# A nanobody against 6-carboxy-5,6,7,8-tetrahydropterin synthase

The binder covered a pair of helices and their adjoining loops on 6-carboxy-5,6,7,8-tetrahydropterin synthase from Actinomycetes. This surface mixed small and hydrophobic side chains with a border of charged and polar ones.

Target sequence, possibly one domain of the enzyme: MYEAGTERGVRAFHTMPDMPPPEGEKHSHDYRLALVVSREQLDEKGMVVDLDVLVGALEDLTKQLQDNDLDEIVAPEIGKEAVTVEDFAHWVHGRIGAAIGTPGATLSVRVYENATEFGGYSGVLA

Starting nanobody (VHH): EVQLVESGGGLVQAGGSLRLSCVASGITVSTSLLAWYRQPPGNERDWVATIYLDTINYADSVKGRFTVSRDNAKNTLYLQMNSLEPEDTATYYCWDFGNNIWGQGTLVTVSS

Computed backbone of the complex, before any changes:
């Protein structure tokens, strides 16, 4: 499969209800959002995806999130009270996927809370 | 406040043409990432096209028949639809990525 990708950092806040401090209190992470789009065949322009669109969408999304509370932005859209890294990855997948418009391609999203550990979501774009 | 208002839908015979408009307020169409989606009756929304700066991408099912354009003076996004087919019947929406705002939609019905 052919691949194209980008990543961007963003600081955001959240709370994990029913957990002891510090997780049960509002706290922040410096997330790294890593995006990879893959296809079996290149498009007619010889690309997996238009990288200007992918990069621009991620930049805009991280600006919306920067120093904001995921429980206010992400949680309402996914119908949950708290946002895990896996839920966050799934939400990012939906928003970026809708923007890049590459039906049949696979988008893989990884959300890192530190240098090495991540939660992710991958799925075929409709 | 961001608002998107679609118009131009209607009933058209197969082979015909329509131009849809999406009038935007609260955003600048020329610098925003915008998309057209459509929802056929009883089905999920399908991506039609995305426009961002100098880049326009189309779904395979509409390439060569549909064209996206902008009028920056009117802050309006257009979808020109030619050679319409019954399977193009859907409610068409414009979408603003930056604010996650959808218009109310405009219905296009293509009769055979």
């Amino acid at each position: 499969m052919y691949e194209a990708g980008t990543e961007r950092g963003v600081r955001a806040f959240h709370t994990m209800p029913d957990m002891p401090p510090p997780e049960g209190e509002k706290h922040s992470h410096d997330y790294r959002l890593a995006l990879v789009v893959s296809r079996e065949q290149l498009d007619e322009k010889g690309m997996v995806v238009d990288l200007d669109v992918l990069v621009g969408a991620l930049e805009d999304l991280t600006k919306q999130l920067q120093d904001n509370d995921l429980d206010e932005i992400v949680a309402p859209e996914i119908g949950k009270e708290a946002v895990t890294v896996e839920d966050f990855a799934h939400w990012v997948h939906g928003r970026i996927g809708a923007a890049i418009g590459t039906p049949g391609a696979t988008l893989s999203v990884r959300v890192y809370e530190n240098a090495t550990e991540f939660g992710g979501y991958s799925g075929v774009l409709a | 406040e961001v608002q998107l208002v679609e118009s131009g839908g209607g009933l058209v015979q197969a082979g015909g043409s329509l131009r849809l408009s999406c009038v935007a307020s609260g955003i600048t169409v020329s610098t925003s990432l915008l998309a057209w989606y459509r929802q056929p009756p009883g089905n999920e929304r399908d991506w039609v096209a995305t426009i961002y700066l100098d880049t326009i991408n189309y779904a395979d099912s509409v390439k060569g028949r549909f064209t996206v354009s902008r009028d920056n003076a009117k802050n309006t996004l257009y979808l020109q639809m030619n050679s319409l087919e019954p399977e193009d019947t859907a409610t068409y929406y414009c979408w603003d990525f930056g604010n996650n705002i959808w218009g109310q939609g405009t219905l296009v019905t293509v009769s055979s």

Residues were numbered sequentially along each chain, not by an antibody convention. All structures and outcomes came from computation, and none was measured in an experiment.

One target helix presented D52, V53, G56, A57, D60, L61 and Q64, and the other presented R95, I96, A98, A99 and I100. In the binder, F97 of CDR3 reached both helices, while Y52 and T55 of CDR2 lay toward the target's V53. The binder's L33, W47 and W95 added packing, and its Y37 and T50 hydrogen-bonded to the target backbone. Each design was compared with the reference, meaning the best design up to that point, initially the starting nanobody.

## CDR2 and CDR3 along the helices

The first design changed the binder by Y52→R/F97→I and was computed to be strongly unfavorable. Y52 had rested against the target's D52, V53 and G56. F97 had touched the target's A57, D60, L61, R95, I96 and A99, with a backbone hydrogen bond to R95. With both rings gone, no reliable binding mode emerged, and the loss could not be assigned to either change.

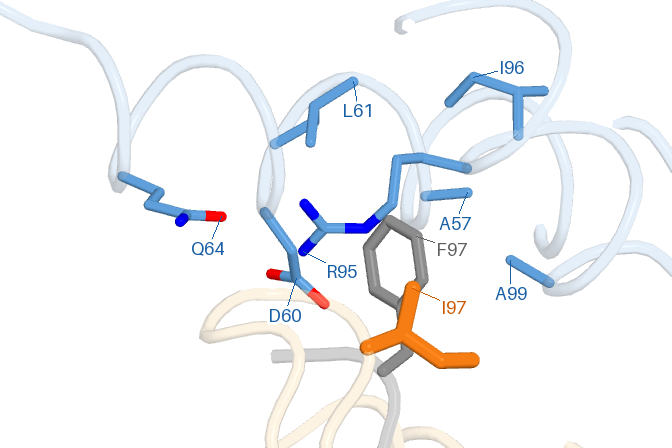
The binder's F97→I change near target A57, L61, R95 and A99, with the old side chain in gray, the new one in orange and target residues in blue. These views use one predicted model apiece and draw its polar contacts as dashes; the text counts only contacts that most of the models share.

On its own, F97→N was also computed to be highly unfavorable, and the binder could not be placed with confidence. Asparagine is smaller than phenylalanine, and its amide needs hydrogen-bond partners. It probably made a poor substitute among the target's alanine, leucine and isoleucine side chains.

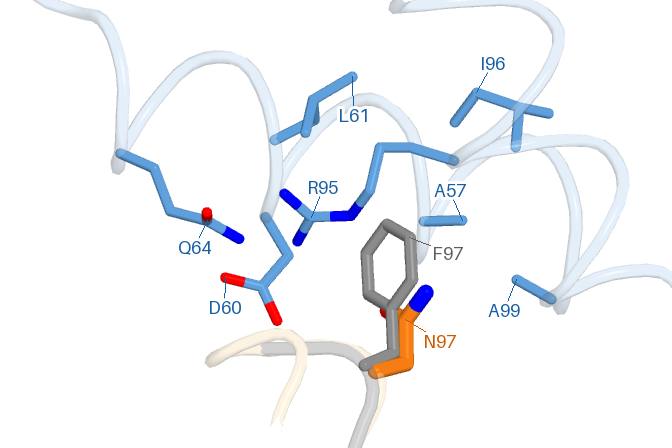
F97→N laid onto the earlier design's pose, beside target A57, L61, I96 and A99.

The CDR2 pair L53→K/N57→S was computed to be favorable and became the reference. Binder position 53 had no stable contact with the target as either leucine or lysine, and position 57 only grazed the target's D50 and V53 before and after. These contacts did not explain the gain, and neither change could be credited separately.

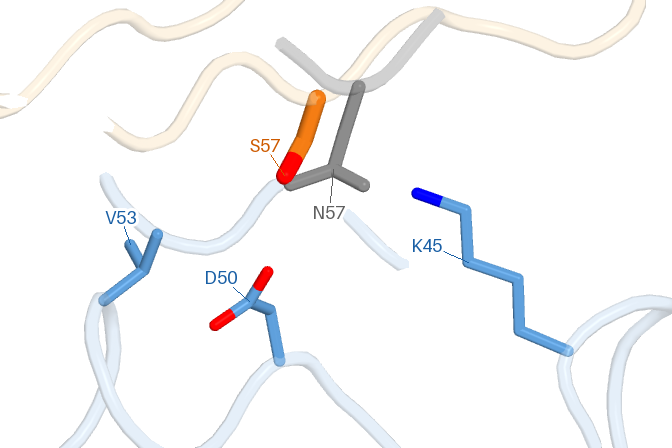
The binder's N57→S change, with target K45, D50 and V53.

For Y52→R/F97→W, the computed effect was strongly unfavorable. In the new reference, the binder's Y52 leaned on the target's G56, and F97 still spanned the helices. The variant yielded no dependable pose. Arginine might have seemed suited to the target's nearby aspartates, but any effect it had was inseparable from that of the larger ring at 97.

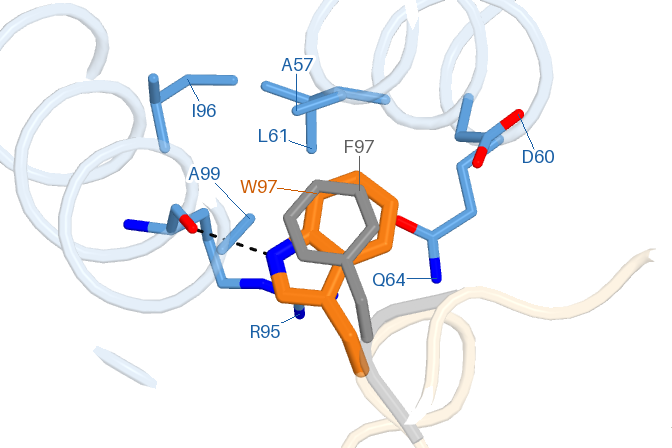
F97→W among target A57, D60, L61, R95 and A99.

Combining Y52→L/W95→F proved very unfavorable in the calculation. The binder's Y52 had covered target G56, and its CDR3 residue W95 had covered target A98 and A99. No convincing complex remained. Glycine and alanine leave a helix face open to broad side chains, so shrinking both binder residues may have sacrificed too much packing, although either change could have been responsible.

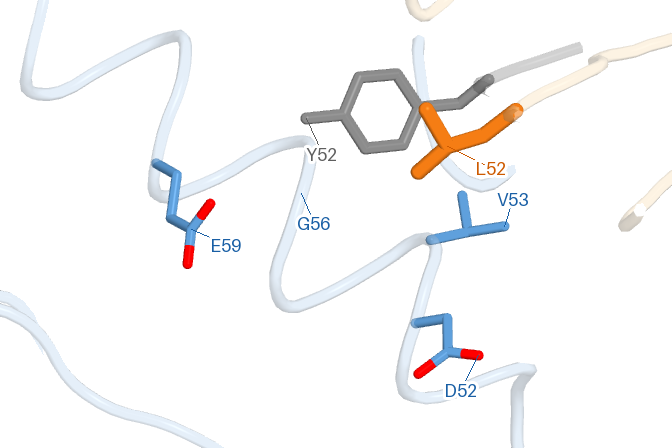
The binder's Y52→L change, facing target D52, V53, G56 and E59.

A single change at one of those positions, Y52→M, was computed to be neutral, and the reference stayed. Methionine kept the contact with target G56 and also reached D52 and V53, while the binder's Y37 gained packing against target A98. A flexible, nonpolar chain could apparently stand in for the ring here, but the extra contacts brought no net benefit.

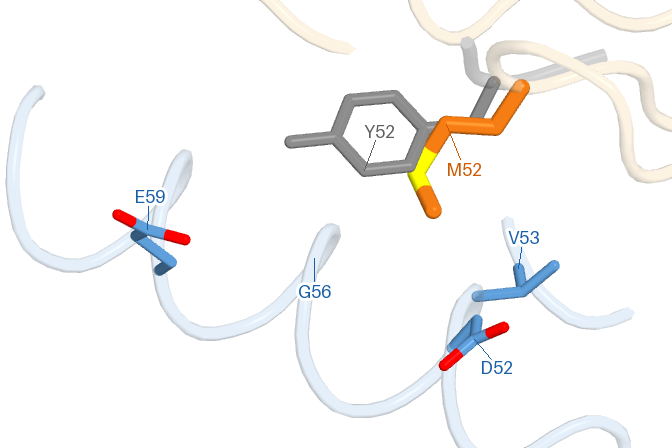
Y52→M alongside target D52, V53 and G56.

Tested alone, F97→I was computed to be severely unfavorable. The phenylalanine's contacts with target A57, D60, L61, R95 and A99 gave way to an uncertain placement of the whole binder. Isoleucine is hydrophobic but short and branched near the backbone, which suggested that this site needed a particular shape as well as nonpolar character.

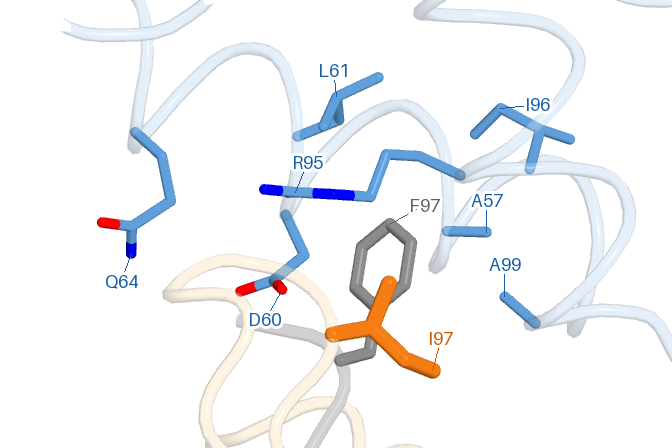
F97→I, surrounded by target A57, L61, R95, I96 and A99.

The computation likewise rated F97→W alone as strongly unfavorable. Where phenylalanine had fitted between the target's helices, tryptophan gave no trustworthy pose. Its fused rings were probably too bulky for the space. Together with the asparagine and isoleucine results, this pointed to a site closely matched to a phenyl ring.

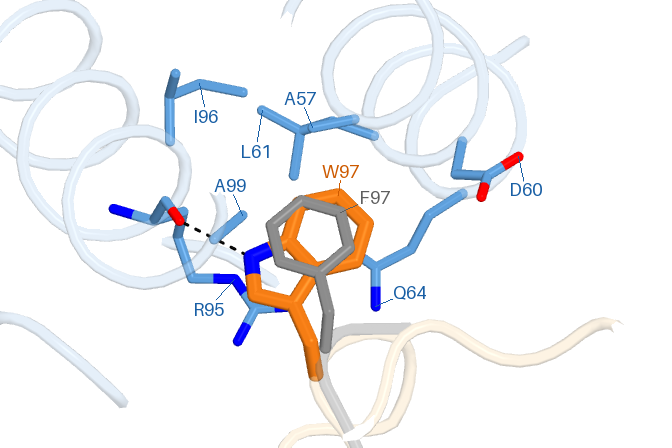
The binder's F97→W change, with target A57, L61, Q64, R95 and A99.

## The borders of the site, near target D52 and Q64

In CDR2, T55→S was computed to be favorable and was carried forward. Threonine had packed against the target's D50 and V53, whereas serine hydrogen-bonded to its D52. Elsewhere, the binder's W47 gained contact with target I100, and its N100 lost a hydrogen bond to target E77. Removing threonine's methyl group may have let the loop settle more comfortably, though the shifts elsewhere left the cause uncertain.

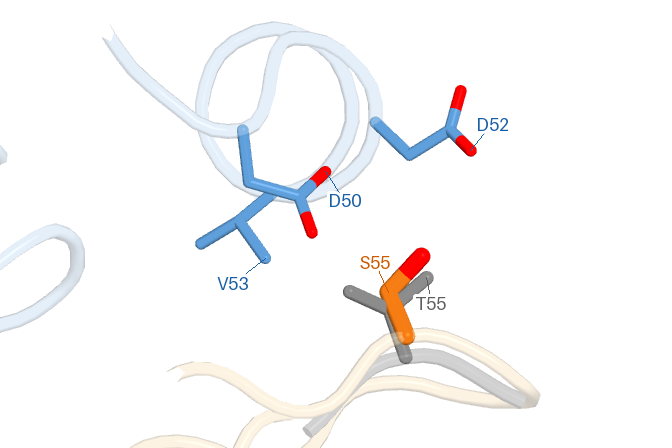
T55→S next to target D50, D52 and V53.

The CDR3 change G98→I also came out as favorable in the computation, giving a new reference. Glycine had offered only a backbone hydrogen bond to target Q64. Isoleucine kept it, added a backbone bond to target R95, and packed against D60, L61 and Q64. It plausibly extended the nonpolar patch beside the binder's F97 over surface that glycine could not cover.

The surrounding contacts shifted too. The binder's Y52 gained a hydrogen bond to target D60, while F97 stopped touching D60 and S55 lost its bond to target D52.

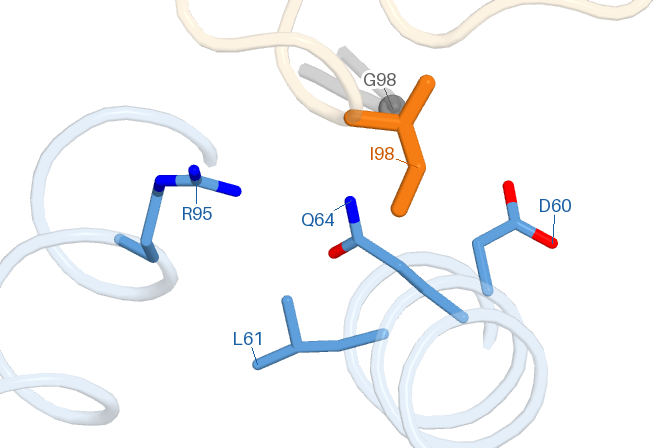
The binder's G98→I change, with target D60, L61, Q64 and R95.

Back in CDR2, I56→F was computed to make no appreciable difference and was not kept. Isoleucine had only brushed the target's D50, and phenylalanine brushed K45 and D50. A larger hydrophobic group apparently had little to pack against at this charged fringe.

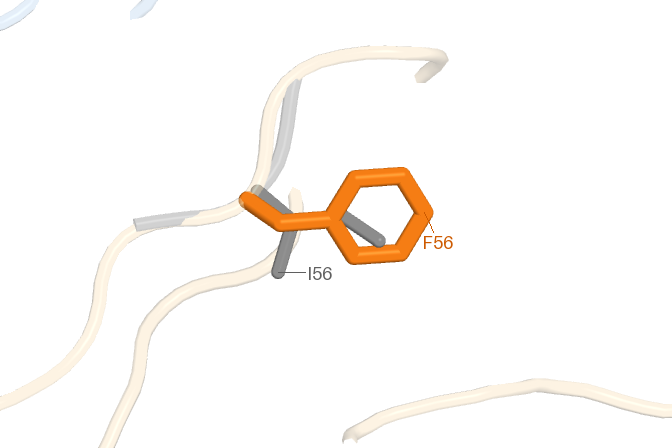
The binder's I56→F change, with no target residue close enough to be drawn.

With S55→N, the computed result was essentially level with the reference, which remained in place. Serine by then made only glancing contact with target D50, D52 and V53. Asparagine packed against V53, but that modest contact brought no evident advantage.

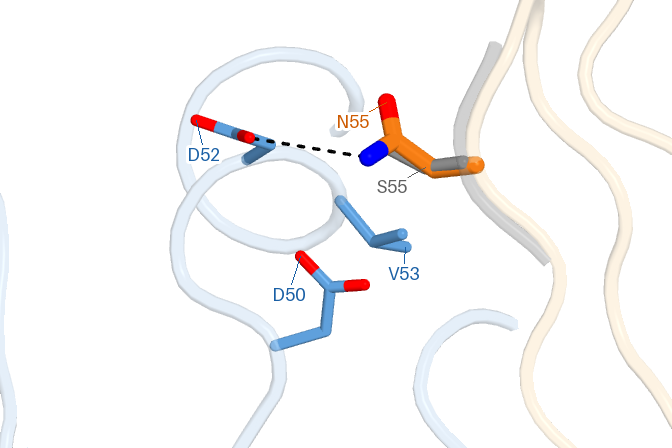
S55→N near target D50, D52 and V53.

## CDR1, CDR2 and CDR3 across the helical face

The design L33→F/I98→L was computed to be strongly unfavorable. In CDR1, phenylalanine kept leucine's contacts with target A57 and A99 and added V53. In CDR3, leucine retained both backbone hydrogen bonds and the packing on target D60 and Q64, but no longer touched L61. Losing that nonpolar contact or crowding the interface at binder position 33 could have been costly, but the pair did not distinguish these explanations.

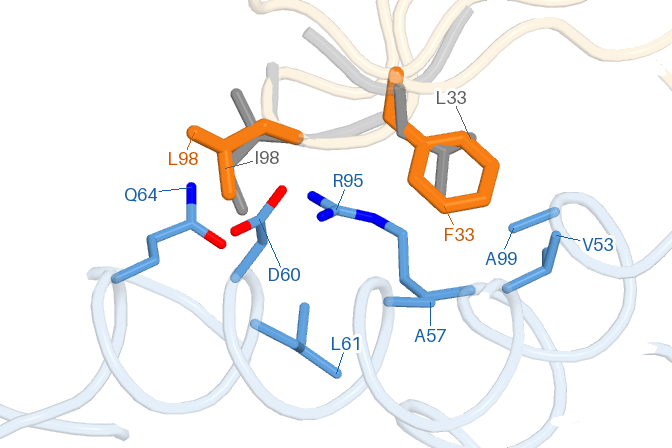
The binder's L33→F/I98→L changes, with target V53, A57, L61, Q64 and A99.

Trimming the CDR2 side chain by S55→A had a neutral computed effect, so serine stayed. Alanine skimmed the target's D50, D52 and V53 just as serine had. The hydroxyl therefore seemed dispensable in this reference.

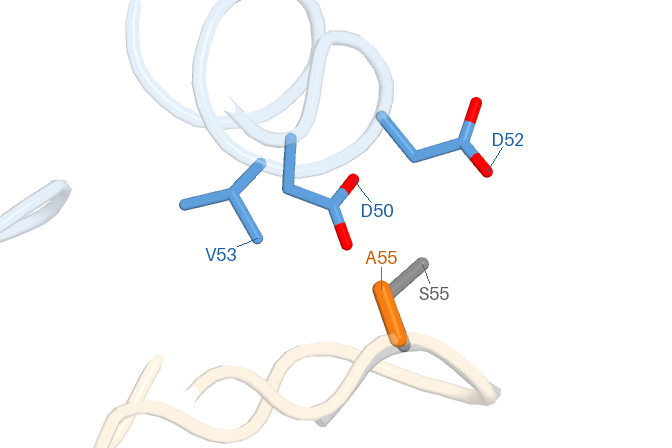
S55→A beside target D50, D52 and V53.

Repeated with I98 present, F97→I was again computed to be highly unfavorable. This time a pose was obtained. Isoleucine kept the backbone bond to target R95 and packed on R95, A98 and A99, but lost A57, L61 and I96. The binder's Y37 and T50 also lost their hydrogen bonds to the target backbone, and its W95 lost contact with target A99. The phenyl ring thus appeared both to bridge the helices and to seat the binder so that neighboring contacts could form.

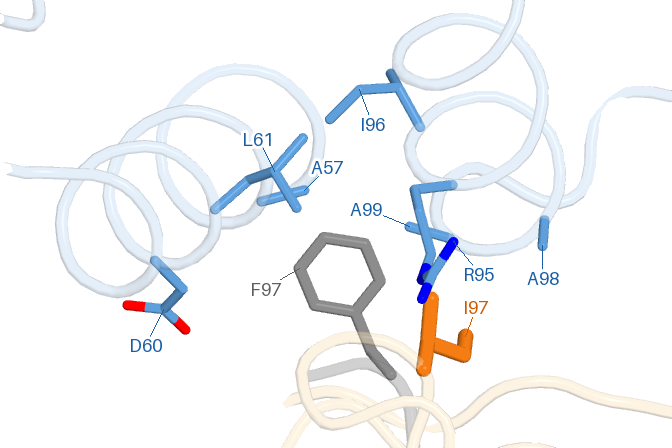
F97→I with target A57, L61, R95, I96, A98 and A99.

A strongly unfavorable result was computed for Y52→L/N100→K, which left the binding mode unresolved. The binder's Y52 had packed on target G56 and D60 and hydrogen-bonded to D60, while its CDR3 residue N100 had rested against target R95. Leucine could not form that hydrogen bond, and lysine may have brought a positive charge too close to the arginine. Neither change was tested alone.

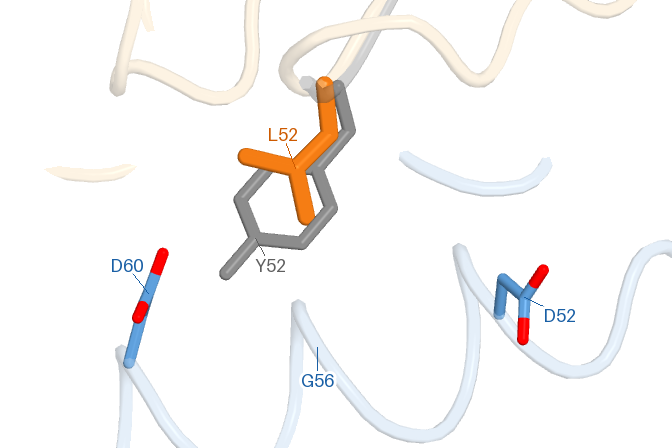
Y52→L laid onto the earlier design's pose, near target D52, G56 and D60.

The change S55→K was computed to be about neutral and was not adopted. In place of serine's light contacts, lysine packed against target D52 and V53 and formed a salt bridge with D52. Such a bridge at the edge of an interface often gains little, because both charges give up contact with water and the lysine loses mobility.

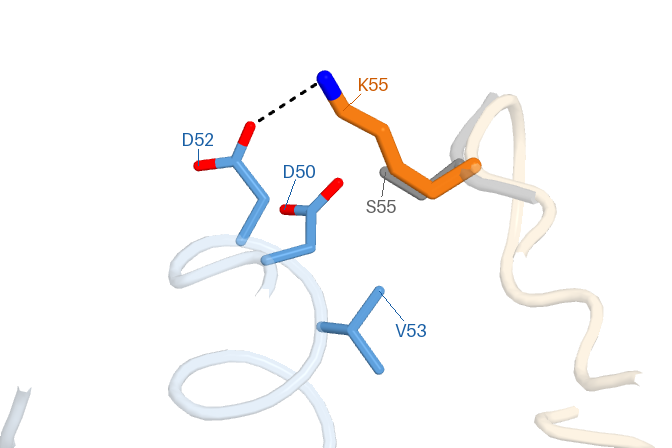
The binder's S55→K change, with target D50, D52 and V53.

## The assembled interface

The best design carried L53→K/T55→S/N57→S/G98→I. It was computed to be far more favorable than the starting nanobody, and its interface was predicted with confidence.

Final sequence: EVQLVESGGGLVQAGGSLRLSCVASGITVSTSLLAWYRQPPGNERDWVATIYKDSISYADSVKGRFTVSRDNAKNTLYLQMNSLEPEDTATYYCWDFINNIWGQGTLVTVSS

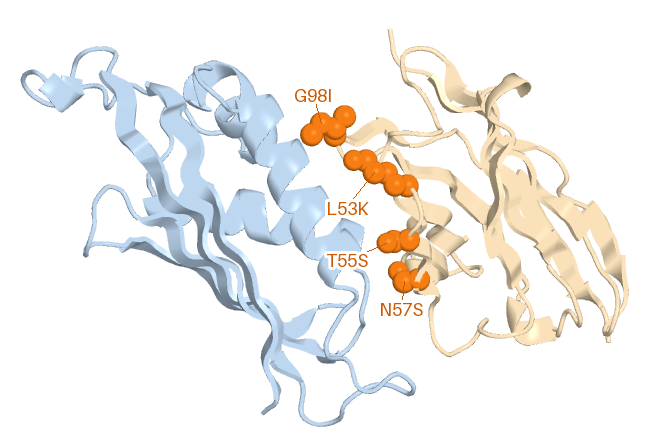
The whole final complex, with the target in pale blue, the binder in pale orange and the side chains that differ from the start as orange spheres.

## What the target wants from a binder

The predictions favored phenylalanine at binder position 97, bridging target A57 and L61 on one helix and R95, I96 and A99 on the other. Beside it they favored isoleucine at 98, covering target D60, L61 and Q64 while its backbone bonded to Q64 and R95.

Around this core, the preferred design kept the binder's L33 and W95 over the target's alanines, W47 against target I100, G101 and P103, and Y37 and T50 bonded to the target backbone. None of these was varied alone. Binder Y52 covered target G56 and bonded to D60, although methionine had served equally well before that bond appeared.

The edge of CDR2 was more permissive. Serine was preferred to threonine at binder position 55, and alanine, asparagine and lysine later matched serine, which suggested avoiding a branch next to the backbone there. Binder K53 and S57 helped as a pair, for no evident structural reason.

The predictions argued most clearly against replacing F97 with a polar, branched or bulkier side chain. They also disfavored the pairs L33→F/I98→L, Y52→L/W95→F and Y52→L/N100→K. Extra bulk or a salt bridge at the CDR2 rim brought no predicted gain in affinity.